The target was an HMA domain-containing protein from Alphaproteobacteria: MEDRGVTTMQFLVPDMTCGSCVKHVREAITALDSSATVEADTVERKISVSTTALQADVEKALADDGYPVTAI

The starting antibody Fv, with VH and VL each numbered sequentially, was: VH: EVQLVESGGGLVQPGRSLRLSCTASGFTLSEYSMDWVRQAPGKGLEWVAEIFDKLHGGHTEYAESVKGRFTISRDDSKSIVYLQMNSLRTEDTALYYCTRQLSGYGGKFGVPNENVWGKGTTVTVSS VL: DIQMTQSPSSVSASVGDRVTITCRASQSIIKFLNWYQQKPGKAPKLLIYKANILQSGVPSRFSGSGSGTDFTLTISSLQPEDFASYFCQQTINDHYTFGGGTKVEME

Here is the predicted structure of the unmutated complex.
């Protein structure tokens, strides 16, 4: 069984329109995985997430904080 | 020790300019968004401006009451945040605080995710 | 900008009293609300962020609740050091606004 390592995920985040929105998105993800990294683009409203957390858990955490996402 | 020290306040006439400085020590300024918040004598707190760190866009935002007159900027190499205040009005009279926003990293690598305030610098705009 | 309406503007209370302060946003701020304490002549001190998360070192007698537009700060048993002014602040968008403040005074 492979060990779970860091994976990279991409999401559209339609409601991430501002700098504070990016902070809220980062906080939701780092609450799941304190070692996660998030690259954000508020123009394209996209994020790239590198984490050991499961994609479904990332999606739920973001949606719970008001940032529902679409995987891409 | 994390510390913010504001300076540059004083008494000025309406229509004049003043530049405030906020000197940061004990932390890496470039990692944080930084704000100015003011408090008129005997009044509540009023957010004035924010400059974001690069990870969060690096841009600036302003309260409507100061937009077009005030400019926030940062020099991360000197660990200083500035507030350039032009066209000052009597209603700008206040104690101006520099504050470090929560990082959003949840205390990663033992670095506390703490809100920090300076002691403030007083600006009085009077004829 | 989002208006934050804070009430009451002042409250007189005794040590040991339960004190409740409310804050209402003009539109939903989800849970992105901070509470600050400010004593005379001092800078504000963050007590609670994201509506209900206590900042490190803040006594457990302080608690926050609410979501959407209606939020509450509660001091379960007022202590002498809790006489101060309290401010809410929304942080959902880049234009952070404060409530008008509540002064908690000894009666």
């Amino acid at each position: 069984m492979e060990d779970r390592g860091v994976t990279t995920m991409q999401f559209l985040v339609p409601d991430m329109t501002c700098g504070s929105c990016v902070k809220h998105v980062r906080e939701a993800i780092t609450a799941l995985d304190s070692s996660a990294t998030v690259e954000a683009d508020t123009v394209e409203r996209k994020i790239s997430v590198s984490t050991t957390a499961l994609q479904a858990d990332v999606e739920k955490a973001l949606a719970d904080d008001g940032y529902p996402v679409t995987a891409i | 020790e994390v510390q913010l020290v504001e300076s540059g306040g004083g008494l000025v006439q309406p229509g004049r300019s003043l530049r405030l400085s906020c000197t940061a020590s004990g932390f890496t300024l470039s990692e944080y968004s930084m704000d100015w918040v003011r408090q008129a004598p005997g009044k509540g707190l009023e957010w004035v401006a924010e400059i974001f760190d690069k990870l969060h866009g690096g841009h600036t935002e302003y309260a409507e009451s100061v937009k077009g007159r005030f400019t926030i900027s940062r020099d991360d190499s000197k660990s200083i945040v500035y507030l350039q205040m032009n066209s000052l009005r009597t209603e700008d009279t206040a104690l101006y605080y520099c504050t470090r926003q929560l990082s959003g990293y949840g205390g990663k690598f033992g670095v506390p995710n703490e809100n920090v305030w300076g002691k403030g610098t007083t600006v009085t705009v009077s004829s | 900008d989002i208006q934050m309406t804070q009430s009451p503007s002042s409250v007189s209370a005794s040590v040991g009293d339960r004190v409740t302060i409310t804050c209402r946003a003009s539109q939903s701020i989800i849970k992105f609300l901070n509470w600050y304490q400010q004593k005379p002549g001092k800078a504000p001190k963050l007590l609670i962020y994201k509506a209900n998360i206590l900042q490190s070192g803040v006594p457990s007698r302080f608690s926050g609740s609410g979501s959407g537009t209606d939020f509450t700060l509660t001091i379960s048993s007022l202590q002498p050091e809790d006489f101060a002014s309290y401010f809410c602040q929304q942080t959902i968008n880049d234009h952070y606004t404060f409530g008008g403040g509540t002064k908690v005074e000894m009666e």

All structures and binding outcomes here were computed, and none was measured.

The first trial combined VH Ser33→Asp and VH Tyr105→Pro. The serine had hydrogen-bonded to target Lys23, while the tyrosine had grazed target Arg26 and Thr30. Relative to the start, predicted binding was essentially unchanged. The aspartate formed a salt bridge with Lys23, but the proline found no steady partner and VH Lys108 left target Ser34, so gains and losses may have cancelled. The starting sequence remained the working design.

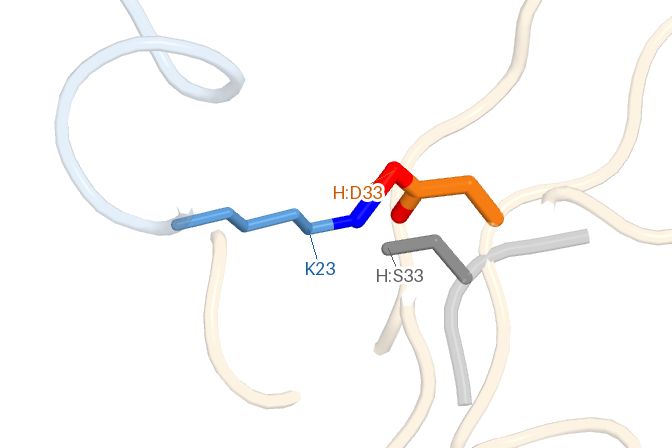
VH Ser33→Asp beside target Lys23, with the old side chain gray, the new one orange and the target blue. Only one of the repeated predictions is pictured each time, with dashes for its possible hydrogen bonds; the text goes by what most predictions agree on, which may be fewer bonds.

Trial 2 made the single edit VL Phe32→Tyr, where the ring had rested against target His24 and Tyr67. Its effect was to boost predicted binding, and it was carried forward. Tyrosine kept both contacts and added a hydrogen bond to the backbone of target Asp65, while VL Ile30 and Lys31 gained packing nearby. The added hydroxyl probably anchored a ring that already fitted.

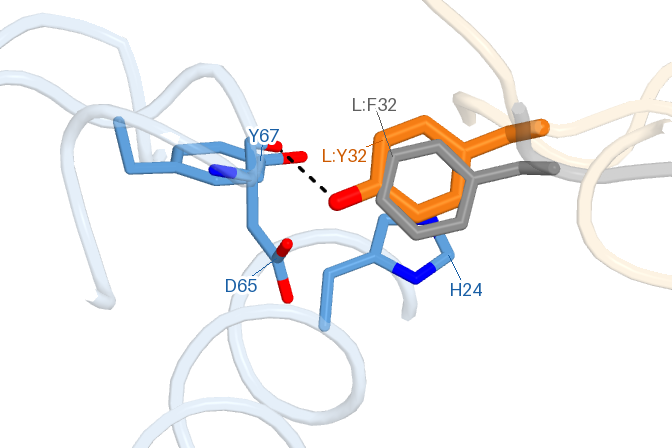
VL Phe32→Tyr with target His24, Asp65 and Tyr67.

Trial 3 paired VL Asn93→Leu with VL Asp94→Tyr. The asparagine's backbone had hydrogen-bonded to target Ser20, and the aspartate had touched target Cys18 and hydrogen-bonded to Gly19 and Ser20. The variant was predicted to bind far less strongly and was dropped. It could not be placed reliably on the target. A bulky ring may have disrupted the aspartate's close polar network, though neither edit was tested alone.

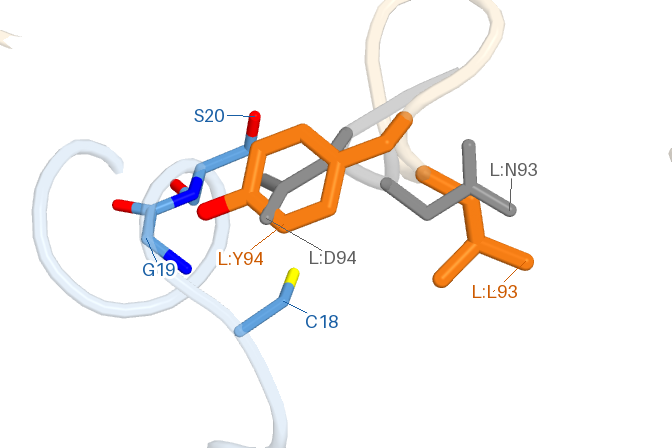
VL Asn93→Leu and Asp94→Tyr, laid onto the earlier pose, with target Cys18, Gly19 and Ser20.

Trial 4 introduced VH Gln101→Glu and VH Tyr105→Pro. The glutamine had only brushed target Lys23, and the tyrosine had leaned on target Arg26. In the model this looked like a better binder, and both edits joined the working design. Glutamate formed a salt bridge with Lys23 and proline settled against target Glu27 and Ala31, although VH Lys108 again left Ser34. Charge pairing, a compact ring against the helix, or both could explain the gain.

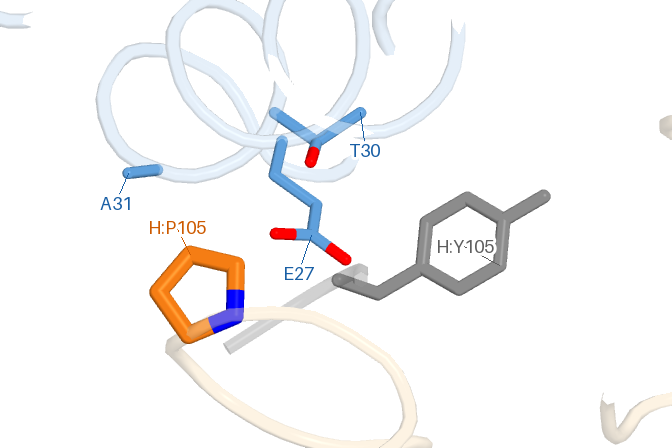
VH Tyr105→Pro with target Glu27, Thr30 and Ala31, the old binder laid onto the new pose.

Trial 5 tested VH Pro105→Gly with VL Asp94→Thr. The proline had lain against target Glu27 and Ala31, and the aspartate had held target Cys18 and Ser20. With these edits, the antibody became a much weaker predicted binder, and neither was kept. Glycine merely skimmed target Thr30, and threonine scarcely reached Ser20. Losing packing and hydrogen bonds at two separate places was the likely cost.

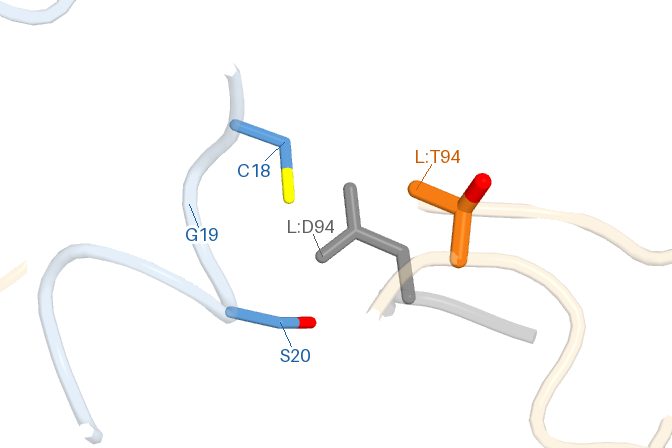
VL Asp94→Thr with target Cys18, Gly19 and Ser20.

Trial 6 combined VH His56→Ile and VL Tyr32→Lys. The histidine had contacted target Val22, Lys23 and Arg26, hydrogen-bonding to the last, and the tyrosine had engaged target His24, Tyr67 and Asp65. Against the working design, predicted binding deteriorated sharply, so the pair was discarded. Isoleucine kept the packing without the hydrogen bond, while lysine paired with Asp65 but lost Tyr67. New salt bridges, including one from VH Asp53 to Arg26, apparently could not replace the two polar rings.

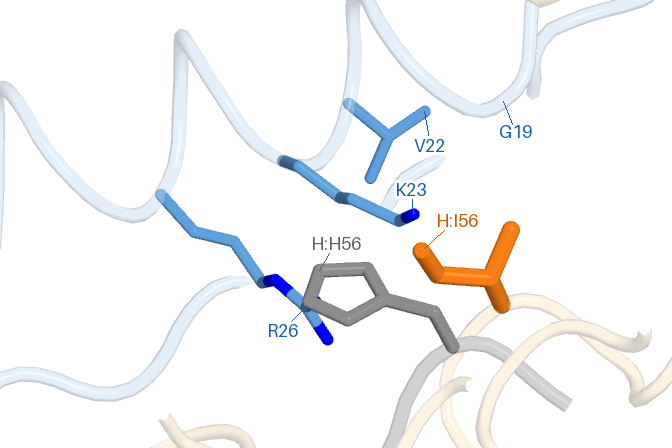
VH His56→Ile with target Gly19, Val22, Lys23 and Arg26.

Trial 7 made VL Lys31→Asn and VL Tyr32→His. The lysine had formed a salt bridge with target Asp65, whose backbone the tyrosine bonded while touching His24 and Tyr67. The edits basically left predicted binding as it was and were not adopted. Asparagine hydrogen-bonded to Asp65, and VL Lys50 switched its salt bridge from target Glu27 to Asp65. Histidine lost Tyr67 but preserved the His24 packing and the backbone bond, perhaps the essentials at this position.

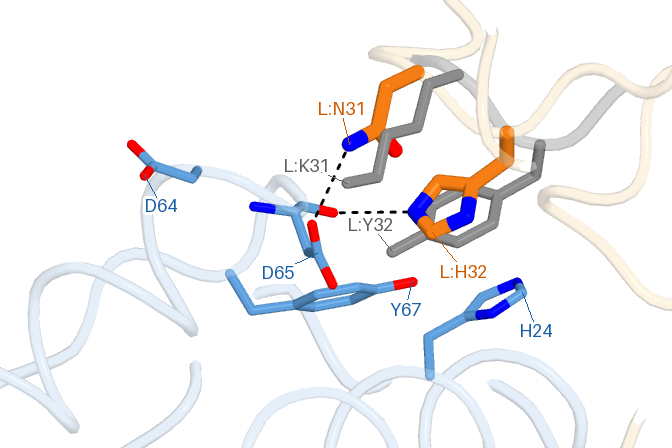
VL Lys31→Asn and Tyr32→His with target His24, Asp64, Asp65 and Tyr67.

Trial 8 joined VH Phe52→Gln to VL Tyr32→Asn. The phenylalanine had covered target Gly19 and Lys23, and the tyrosine had met His24, Asp65 and Tyr67. This variant was expected to bind much less strongly and was set aside. No trustworthy pose emerged, so contacts could not explain the result, although removing two aromatic surfaces was a plausible cause.

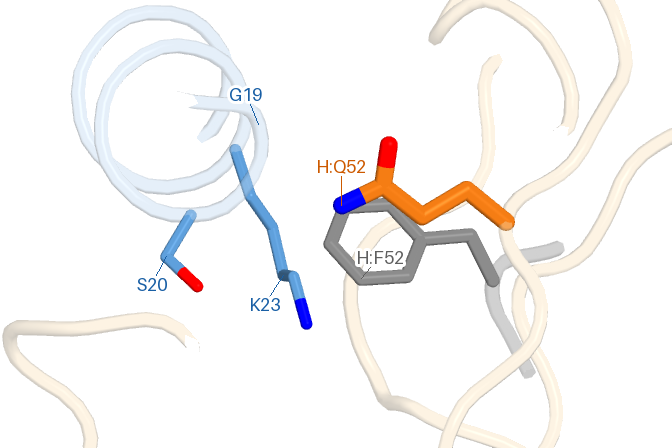
VH Phe52→Gln with target Gly19, Ser20 and Lys23.

Trial 9 introduced VL Lys50→Arg and VL Thr91→Gln. The lysine had paired with target Glu27, and the threonine's backbone had hydrogen-bonded to target His24. The modelled variant looked neither better nor worse than the working design, which stayed in place. Arginine bridged both Glu27 and Asp65, while VH Pro105 lost target Ala31, possibly offsetting that gain. Glutamine kept the His24 bond, which did not use the side chain.

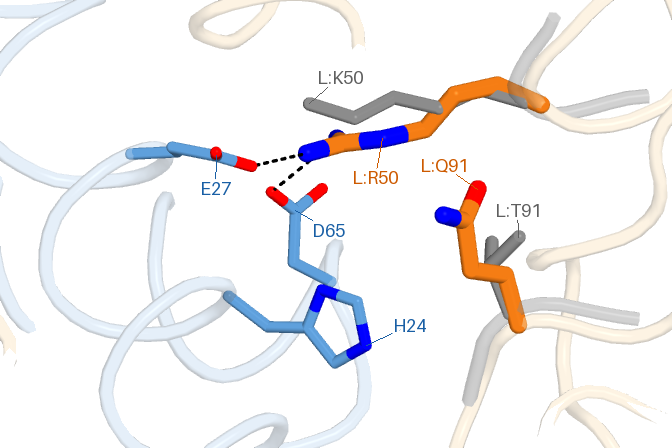
VL Lys50→Arg and Thr91→Gln with target His24, Glu27 and Asp65.

Trial 10 paired VH Glu114→Met with VL Ile92→Ala. The glutamate had made no lasting target contact, and the isoleucine's backbone had bonded to target His24. Once edited, the antibody became a tighter predicted binder, and both edits were carried forward. Methionine also lacked a steady partner, and alanine only grazed target Cys18, Cys21, His24 and Tyr67. Elsewhere, VH Pro105 gained packing and a backbone hydrogen bond to target Thr30, and VH Phe109 met target Arg26. The benefit may therefore have come indirectly, through a resettled CDR-H3 loop.

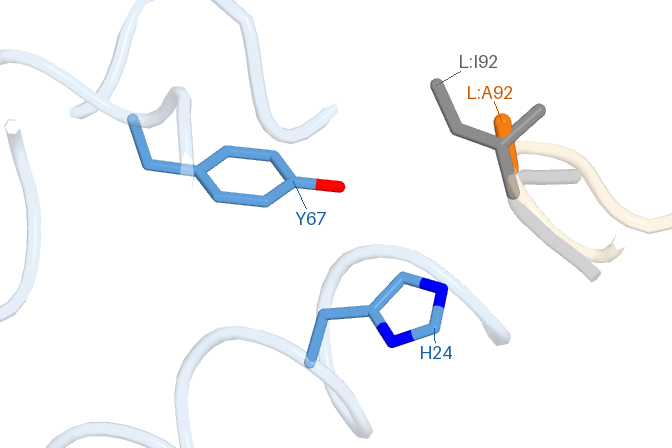
VL Ile92→Ala with target His24 and Tyr67.

Trial 11 made only VH Val111→Ala, where valine had pressed against target Glu27. Compared with the working design, computed binding deteriorated, and valine stayed. Alanine's backbone hydrogen-bonded to Glu27, but VH Phe109 lost its packing there and VH Pro105 lost its bond to Thr30. Valine's branched side chain probably supported the surrounding loop.

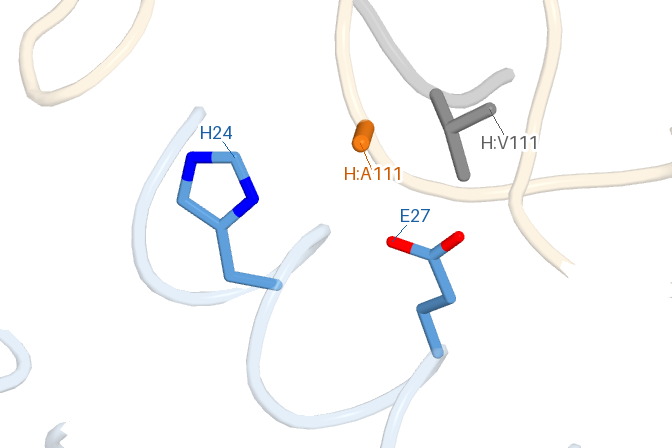
VH Val111→Ala with target His24 and Glu27.

Trial 12 tested VL Tyr96→Val, replacing a residue that had both touched and hydrogen-bonded to target Ser20. The edit reduced predicted binding and was rejected. Valine made no steady target contact, and VH Pro105 lost much of its hold despite gains elsewhere. Valine presumably lacked the reach and the hydroxyl to engage Ser20.

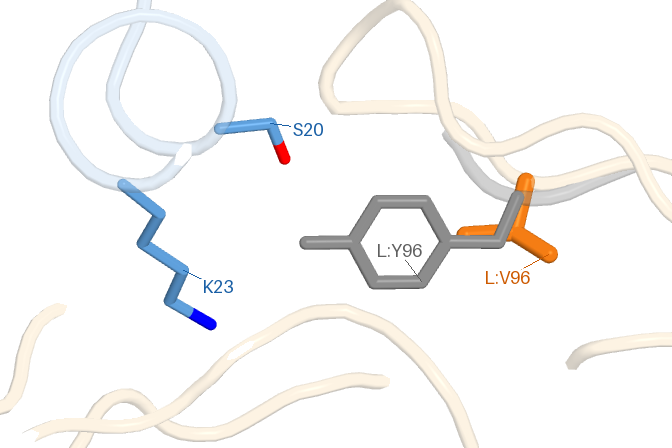
VL Tyr96→Val with target Ser20 and Lys23.

Trial 13 combined VH Pro105→Ile and VL Tyr96→Leu. The proline had contacted target Glu27, Thr30 and Ala31, and the tyrosine had bonded to target Ser20. The variant was predicted to bind less strongly and was not kept. Isoleucine had no stable contact and leucine just brushed Ser20, suggesting that hydrophobic bulk was a poor substitute for these particular shapes and bonds.

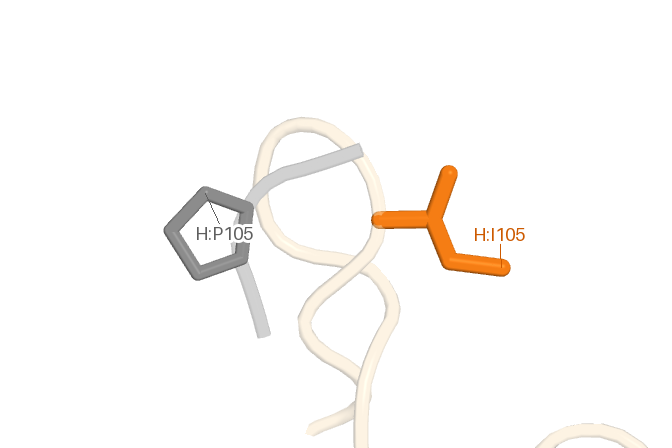
VH Pro105→Ile, the old binder laid onto the new pose.

Trial 14 made VH Pro105→Val and VL Tyr32→Phe. The proline had sat on target Glu27, Thr30 and Ala31, and the tyrosine had bonded to the target Asp65 backbone. The result looked like a worse binder in the model, so the working design stood. Valine had no steady hold, while phenylalanine touched His24, Asp65 and Tyr67 without the hydrogen bond. This agreed with the hydroxyl's apparent value in trial 2, though both edits may have contributed.

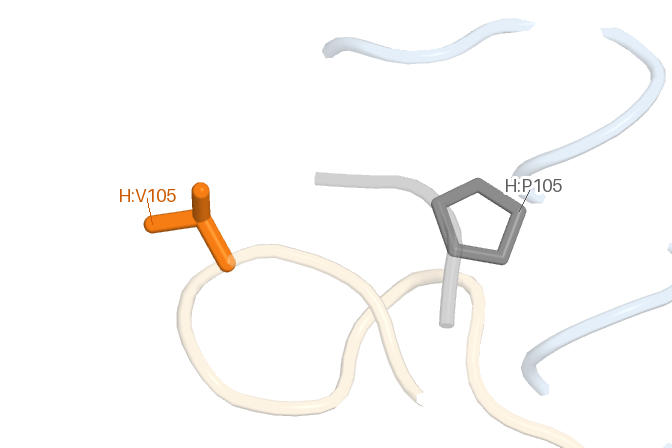
VH Pro105→Val, the old binder laid onto the new pose.

Trial 15 introduced VH His56→Val and VL Ala92→Val. The histidine had spanned target Val22, Lys23 and Arg26, and the alanine had lightly touched target Cys18, Cys21, His24 and Tyr67. With both in place, the antibody became a weaker predicted binder, and they were dropped. VH Val56 packed only against target Gly19, and VL Val92 still made just glancing contacts. As in trial 6, losing the histidine's hydrogen bond to Arg26 may have mattered.

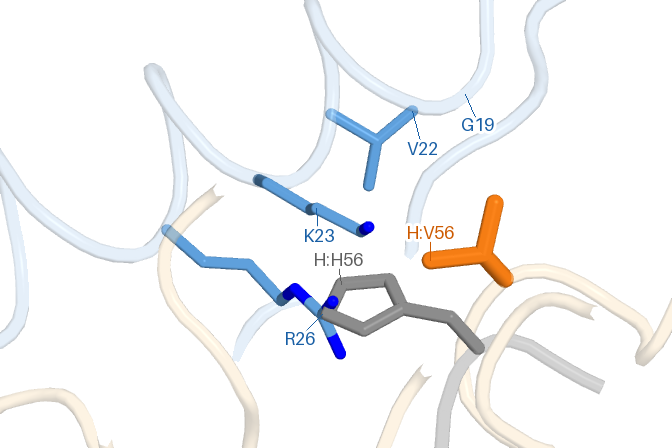
VH His56→Val with target Gly19, Val22, Lys23 and Arg26.

Trial 16 paired VL Tyr32→Leu with VL Lys50→Arg. The tyrosine had engaged target His24, Asp65 and Tyr67, and the lysine had held target Glu27. Relative to the working design, predicted binding fell steeply, and neither edit was kept. Leucine retained only His24, arginine paired with Asp65 instead of Glu27, and VL Lys31 lost Asp65. Since arginine had been tolerated in trial 9, the missing tyrosine was the likelier cause.

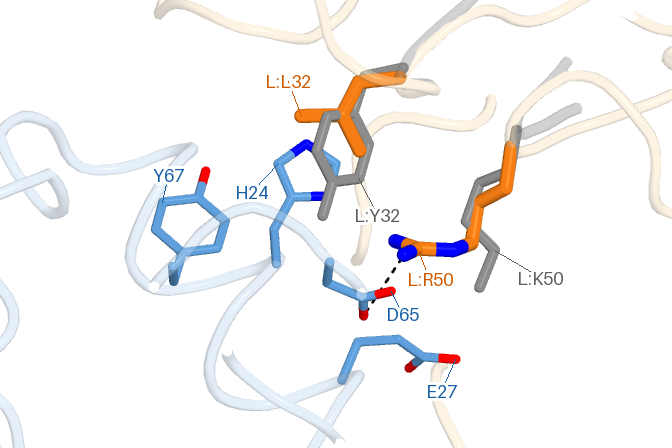
VL Tyr32→Leu and Lys50→Arg with target His24, Glu27, Asp65 and Tyr67.

The best design overall came from trial 10 and was predicted to bind far better than the start, with a confidently modelled interface. It carried VH Gln101→Glu, Tyr105→Pro and Glu114→Met, plus VL Phe32→Tyr and Ile92→Ala.

Its sequence was: VH: EVQLVESGGGLVQPGRSLRLSCTASGFTLSEYSMDWVRQAPGKGLEWVAEIFDKLHGGHTEYAESVKGRFTISRDDSKSIVYLQMNSLRTEDTALYYCTRELSGPGGKFGVPNMNVWGKGTTVTVSS VL: DIQMTQSPSSVSASVGDRVTITCRASQSIIKYLNWYQQKPGKAPKLLIYKANILQSGVPSRFSGSGSGTDFTLTISSLQPEDFASYFCQQTANDHYTFGGGTKVEME

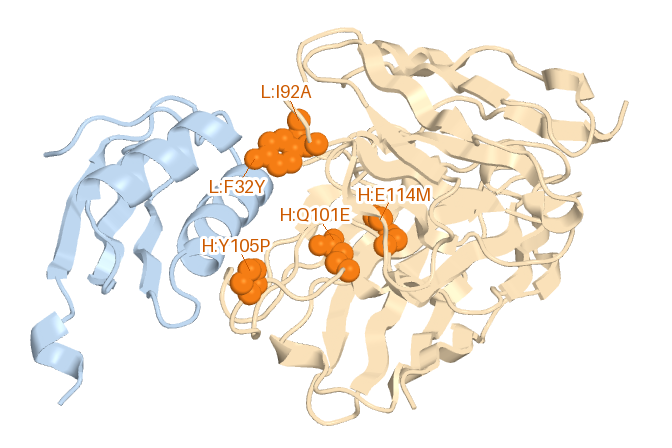
The final complex, with the target pale blue, the binder pale orange and side chains that differ from the start as orange spheres.

The predictions favored a binder that surrounded target Lys23 with acidic VH Glu50 and Glu101, polar VH Ser33 and aromatic VH Phe52, with VH His56 hydrogen-bonding to nearby Arg26. Along the target helix from Arg26 to Ala31, they favored close nonpolar packing by VH Pro105, Phe109 and Val111. At VL 32 they preferred a ring that could both lie against target His24 and hydrogen-bond to the Asp65 backbone, and around target Ser20 they preferred the hydrogen-bonding side chains of VL Asp94 and Tyr96. They argued against swapping polar rings for aliphatic side chains, shrinking VH Val111, replacing VH Pro105 or counting on extra salt bridges to make up for lost fit, although many of these preferences rested on paired edits.